# Mutating a nanobody against a YkgJ family protein

The starting design was a 122-residue nanobody (VHH), and its target was a YkgJ family cysteine cluster protein from Bacillota. Modelling could not place this nanobody on the target with any confidence. All structures and binding outcomes here were computed, not measured.

Target sequence: MDYKKIYKLAYDYMDNSIIDGDCGELCNYHCCRDFDSDGEKLGIYLMPYEYESMLRNSRFLEGVKVEKHSSKDYFISKKIKFLHYIFCGVESKCLREYRPIQCRTYPFEPHLEDDTLSLVVEKDQVHDCPLLSDTSKWREEFVRGIYMGWKELITIPKVYEFVVYESRRRVLERNISLILSDFSNDFIKRL

Starting nanobody: QVQLVESGGGSAQPGGSLRLSCAVSGSTSSVHAAGWFRQAPGKQRELVARINPILNTINYADSVKGRFTISRDNGWNTVYLQSNSLKPEDSAVYYCNVNTGRSPRRPPKNYWGQGTQVTVSS

The two are predicted to dock like this:
Amino acid sequence: MDYKKIYKLAYDYMDNSIIDGDCGELCNYHCCRDFDSDGEKLGIYLMPYEYESMLRNSRFLEGVKVEKHSSKDYFISKKIKFLHYIFCGVESKCLREYRPIQCRTYPFEPHLEDDTLSLVVEKDQVHDCPLLSDTSKWREEFVRGIYMGWKELITIPKVYEFVVYESRRRVLERNISLILSDFSNDFIKRL
Amino acid sequence: QVQLVESGGGSAQPGGSLRLSCAVSGSTSSVHAAGWFRQAPGKQRELVARINPILNTINYADSVKGRFTISRDNGWNTVYLQSNSLKPEDSAVYYCNVNTGRSPRRPPKNYWGQGTQVTVSS
């Protein structure tokens, strides 16, 4: 399986802006500078094989701290030995061509129930993103691109497993505020 | 912020039982899984039991299988370890641990209690 080809295709699908213009200008790039409730700087989890396929030996990693978070210690599905966790060292605008999947997909998360892929927005949010309070500005091409990107990524067994694990957690925690489905039609079904 | 307070430790005779409790307070809605660990003098801390309802798994150390049972209430307010058929080698400080769930926007956190002593007479 050629992970780099799959990730490249997914990155291409997920390269649209969520609104006309730069959403970071609405909140002064808050999500790039997030801290948790204990004051620790937030990093970004990379998907299985993403580090090796897209980021290793790239300019993106200059000044970036990289950790490995094992499933044993970090409550990641036991079928995945570890995930890379990176801390962006960027004080300003990042190298957008290298943005990881987790940055590209926000605010949507992939959701798998009964082998059916949808997109969801979680109830628990780290900060008050302006895009979540006014969904009328969301570009459909962005949303469809996110869906198509994840459709490619879940062809990788460990990515599929990661998404299933997160989907089950999300349901049990009742942590869904919005579901987008039925992407085969001219319009997206909103629940 | 999650706080953990263990109780229920103490002295027991071989073959006896103790029920350890871990009171969990603070932001419990994000608790994802819990476990009990123990540490005897001069030894490394070791996993005793872990419960993860999302994976529908309960795991025990081989040394306690069939004798110890981990459980929790539905709200993650209390985590229990029912410790039966106690042996002198079960003597240790027992620690409760909880893990908050990971999301793309929130890293997981591990929280530890202060520990409760279990002493089984030899």

Residues are numbered sequentially along each chain, not by an antibody scheme. Each step made one mutation in the parent sequence, meaning the best nanobody so far.

## Step 1: I54V

The I54V variant's predicted binding paralleled that of the parent sequence. Removing a methyl group in CDR2 left the nanobody still without a reliable pose, so there were no contacts to interpret. I54 stayed.

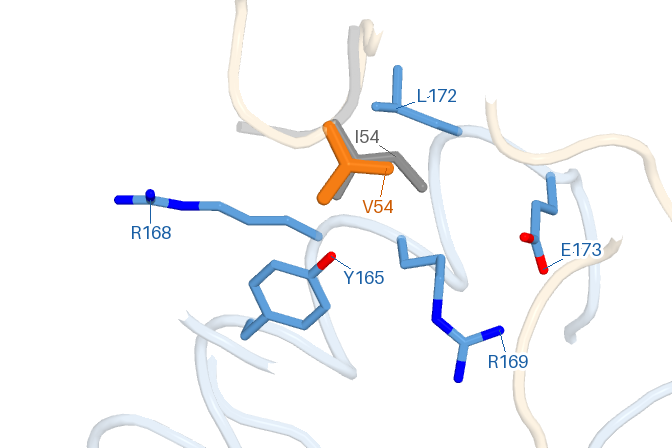
I54V near target Y165, R168, R169 and L172, with the old side chain gray, the new one orange and target residues blue. Throughout, dashed lines are the polar contacts of just the one model drawn; some don't hold up in repeat predictions, and the text doesn't count them.

## Step 2: H32D

With H32D, the nanobody likely ranked above the parent sequence as a binder. A credible pose emerged, in which D32 of CDR1 hydrogen-bonded to target Y165 and lay against R169. A carboxylate plausibly suited that arginine, despite the like charge of target E173 nearby. H32D was carried forward.

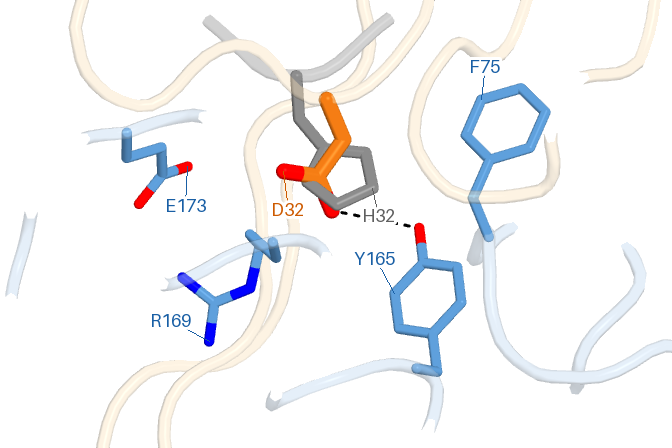
H32D with target F75, Y165, R169 and E173.

## Step 3: I54R

Per the model, I54R probably impaired recognition of the target severely. I54 had nestled against the target's helical residues Y165, R168, R169 and L172, whereas the variant had no dependable pose. A positive charge beside those arginines was probably unwelcome, as was losing a compact hydrophobic group.

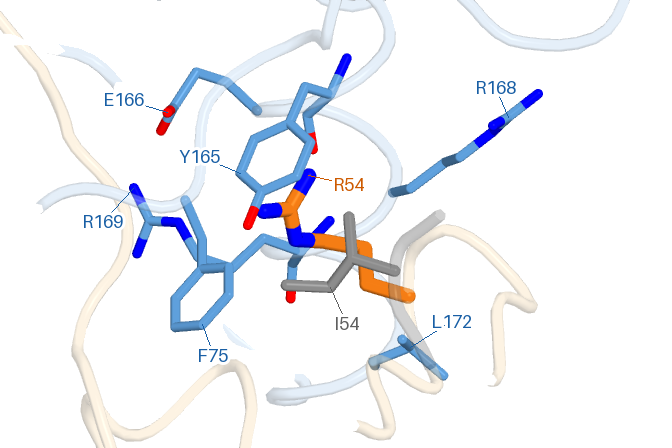
I54R, laid onto the earlier pose, near target Y165, R168, R169 and L172.

## Step 4: R105L

The R105L variant was predicted to underperform the parent sequence. In CDR3, R105 had hydrogen-bonded to the backbone of target C31 and G43 and rested against L42 and I44. Leucine's side chain cannot donate hydrogen bonds, which may explain why the pose became uncertain.

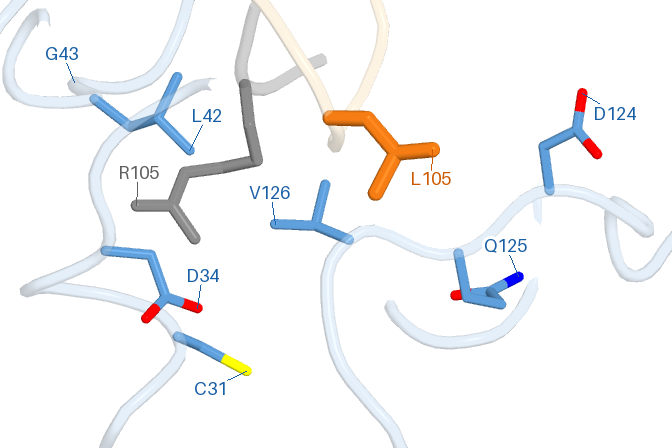
R105L, laid onto the earlier pose, near target C31, L42 and G43.

## Step 5: P104M

With P104M, the nanobody likely bound about as well as the parent sequence. P104 in CDR3 had made a backbone-to-backbone hydrogen bond with target Y45 and leaned on Q102, while methionine only grazed Q102 and E109. The contacts did not explain why this cost so little. P104 was retained.

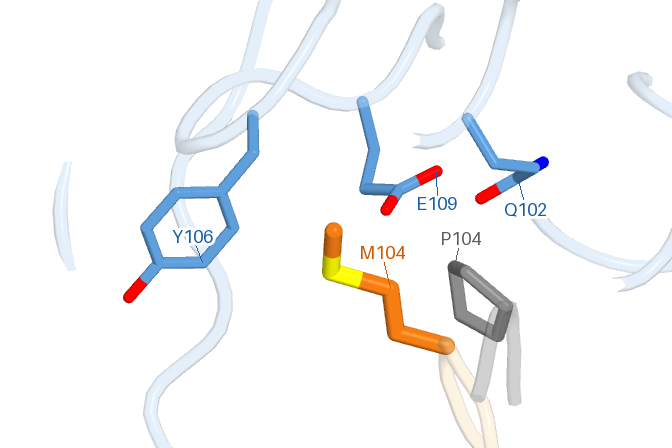
P104M with target Q102, Y106 and E109.

## Step 6: S29R

The model suggested that S29R enhanced recognition of the target. Serine in CDR1 had only brushed target E173, but arginine hydrogen-bonded to that residue's backbone, probably thanks to its longer reach. The parent sequence now carried H32D and S29R.

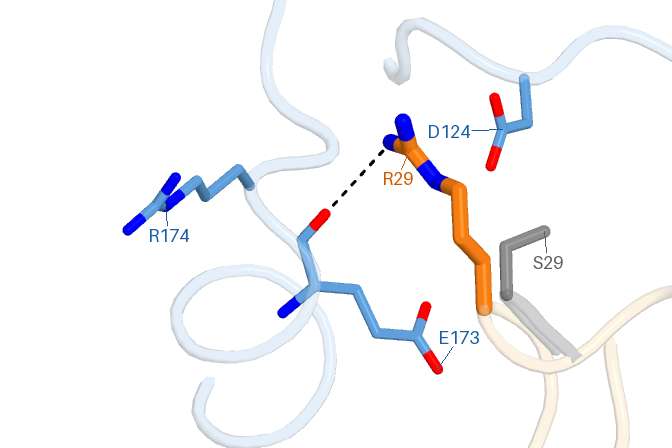
S29R with target D124, E173 and R174.

## Step 7: D32H

The D32H variant's predicted binding fell far below that of the parent sequence. The restored histidine still hydrogen-bonded to target Y165, but lacked the salt bridge that D32 by now made with R169. Nanobody P104 also lost its hold on target Y45 and Q102. The negative charge seemed to matter beyond hydrogen bonding alone.

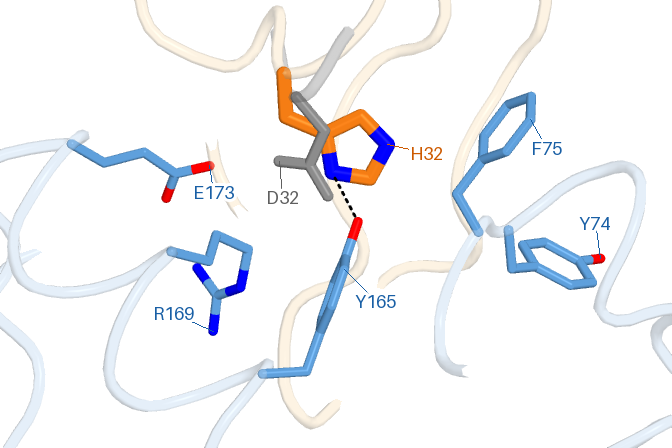
D32H with target Y165, R169 and E173.

## Step 8: N99F

With N99F, the nanobody likely ranked alongside the parent sequence as a binder. N99 in CDR3 had scarcely reached target F75, while phenylalanine packed against both Y74 and F75. The added aromatic contact brought no clear predicted gain, and N99 stayed.

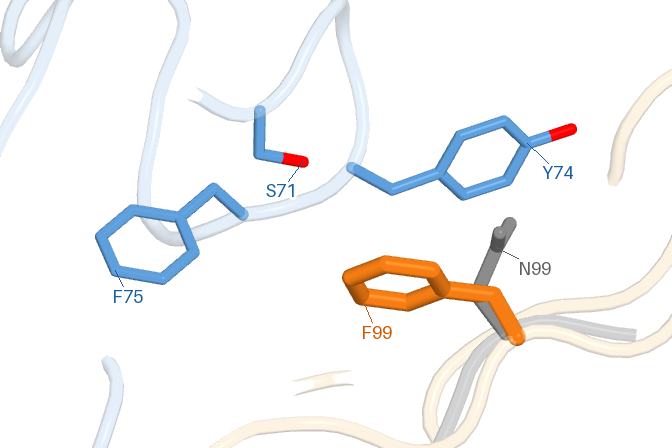
N99F with target S71, Y74 and F75.

## Step 9: P107L

Per the model, P107L probably weakened recognition. P107 in CDR3 had sat against the target's strand residues H69 and Y85, and leucine kept only Y85. The backbone of nanobody P104 and R105 also lost hydrogen bonds to target Y45 and Y85, respectively. Proline's rigid ring may have been holding the loop in shape.

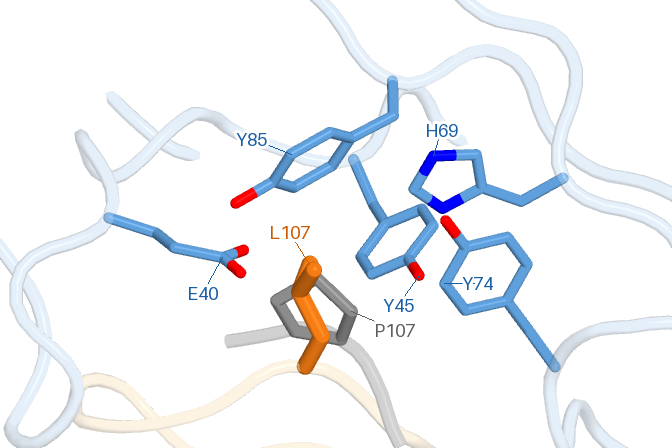
P107L with target Y45, H69, Y74 and Y85.

## Step 10: N52G

The N52G variant was predicted to bind far less well than the parent sequence. N52 in CDR2 had made only glancing contact with target F75 and Y165, yet with glycine no trustworthy pose remained. Such light contact could not account for the loss, so asparagine may have supported the loop's conformation.

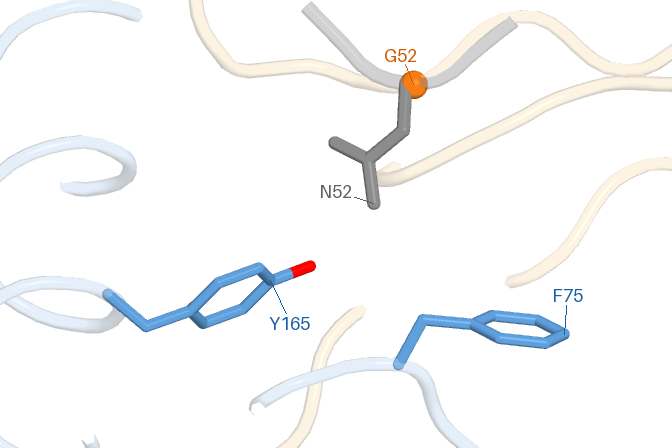
N52G, laid onto the earlier pose, near target F75 and Y165.

## Step 11: R29N

With R29N, the nanobody likely ranked below the parent sequence. Asparagine hydrogen-bonded to target D124 instead of the E173 backbone, and nanobody P104 shifted from target Y45 and Q102 toward E109 and E122. Like serine, asparagine may have been too short to stand in for arginine.

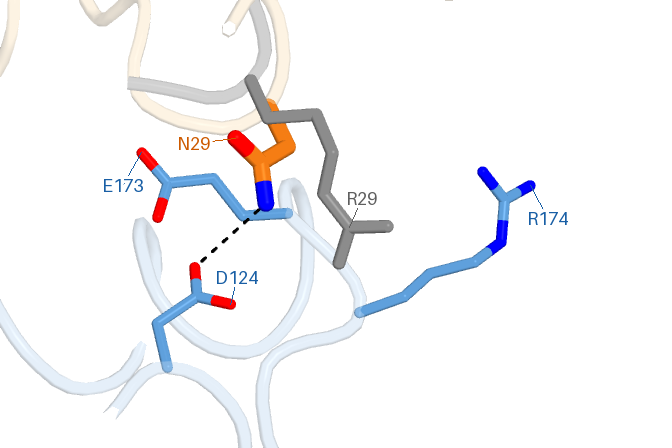
R29N with target D124, E173 and R174.

## Step 12: D32T

In the model, D32T probably did great harm to recognition. Threonine still touched target R169, but made neither the salt bridge to it nor the hydrogen bond to Y165. Together with the histidine result, this pointed to a need for negative charge here.

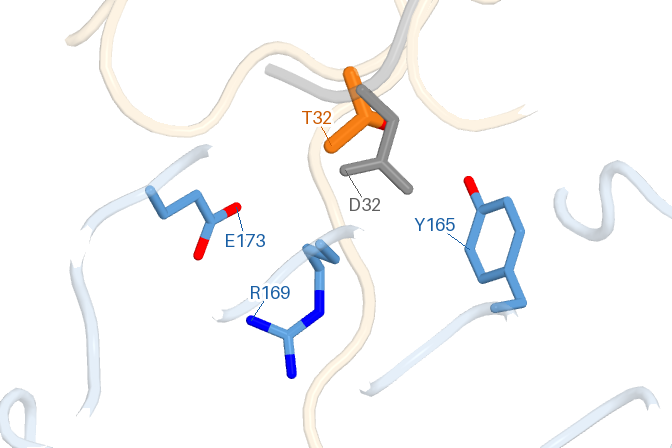
D32T with target Y165, R169 and E173.

## Step 13: I54Q

The I54Q variant's predicted binding lagged far behind that of the parent sequence. Isoleucine's packing on target Y165, R168, R169 and L172 gave way to an unresolved pose. Because glutamine is neutral, charge repulsion was unlikely to be the whole story at step 3. The patch seemed to favor a hydrophobic partner.

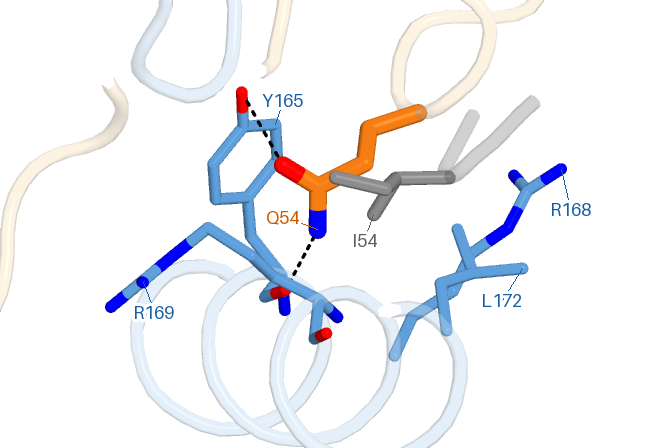
I54Q with target Y165, R168, R169 and L172.

## Step 14: V31I

With V31I, the nanobody likely ranked above the parent sequence. Both valine and isoleucine at this CDR1 position only skimmed target E173, but the neighboring nanobody S30 gained a hydrogen bond to it. The extra methyl group may have helped indirectly by adjusting the loop. V31I joined H32D and S29R in the parent sequence.

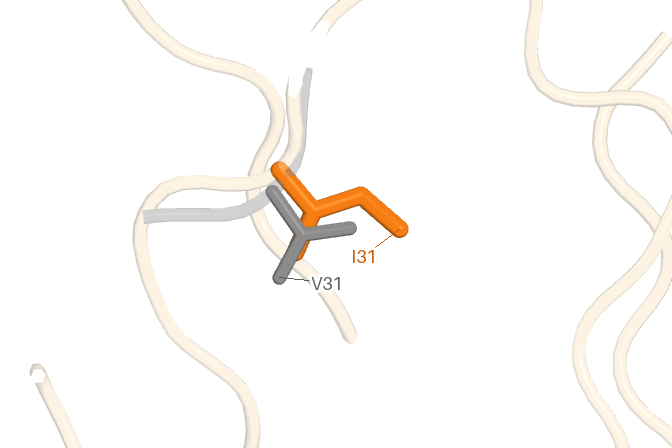
V31I, with no target residue close enough to be drawn.

## Step 15: R105G

Per the model, R105G probably impaired recognition. Arginine had hydrogen-bonded to the backbone of target C31, L42 and G43, while glycine made only faint contacts. Nanobody P104 also lost its bond to target Y45, and P107 left target H69. As with leucine, the loss of a long hydrogen-bond donor was the likely cause.

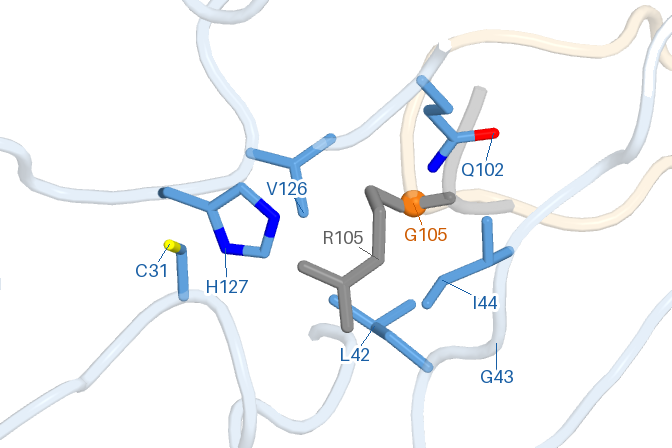
R105G with target C31, L42, G43 and I44.

## Step 16: I54V

In this background, the I54V variant was predicted to underperform the parent sequence. Valine kept isoleucine's contacts with target Y165, R168 and R169 and added L172, so the contacts alone did not explain the drop. The smaller side chain may have filled the space less well. The same mutation had looked neutral at step 1, when there was no settled interface to disturb.

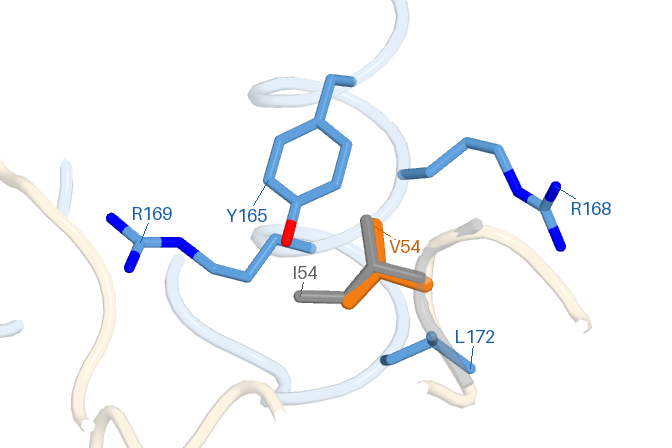
I54V with target Y165, R168, R169 and L172.

## Step 17: N52Q

With N52Q, the nanobody likely ranked far below the parent sequence. Glutamine pressed on target F75, which asparagine had hardly touched, while nanobody L55 lost its own contact with F75. A new salt bridge between nanobody R105 and target D34 did not compensate. Since both glycine and glutamine fared badly, asparagine's particular size and shape probably mattered.

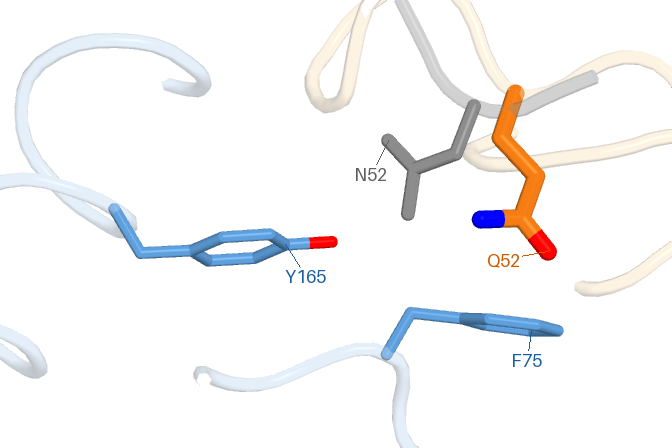
N52Q with target F75 and Y165.

## The final design

The best design combined S29R, V31I and H32D, all in CDR1. Its predicted binding was far better than that of the starting design, and its interface was modelled with moderate confidence.

Final nanobody: QVQLVESGGGSAQPGGSLRLSCAVSGSTRSIDAAGWFRQAPGKQRELVARINPILNTINYADSVKGRFTISRDNGWNTVYLQSNSLKPEDSAVYYCNVNTGRSPRRPPKNYWGQGTQVTVSS

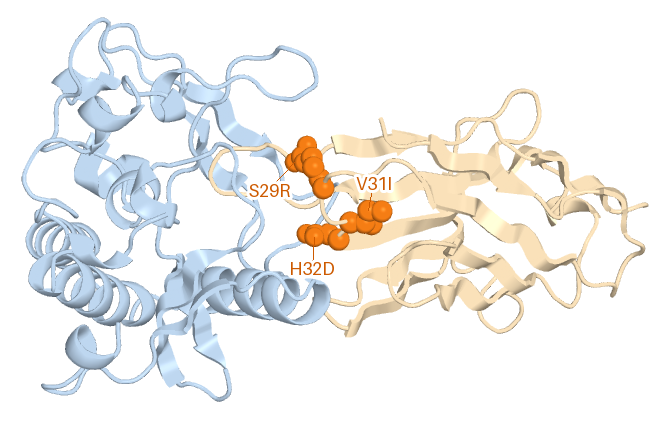
The final complex, with the target pale blue, the nanobody pale orange and the side chains that differ from the start shown as orange spheres.

## What the target wants from a binder

Along the target's helical surface from Y165 to E173, the predictions favored aspartate at nanobody position 32, pairing with R169 and hydrogen-bonding to Y165. They also favored isoleucine at 54, against Y165, R168 and R169, and asparagine at 52 despite its light contact. Arginine at 29 and isoleucine at 31 both helped, although it was nanobody S30 that bonded to target E173 in the final model.

In CDR3, the predictions favored a long hydrogen-bond donor, arginine, at 105 for the backbone of target C31, L42 and G43, and proline at 107 against target H69 and Y85. The final model also had salt bridges from nanobody R102 to target E166 and from nanobody K109 to target D36 and D38, with nanobody L55 packed on target F75 and Y165. Those nanobody positions were never mutated, so their importance remained untested.

The predictions argued against removing the charge at nanobody position 32, making 54 polar or smaller, resizing 52, or replacing R105 or P107. Larger hydrophobic residues at 99 and 104 were tolerated but offered no clear predicted benefit.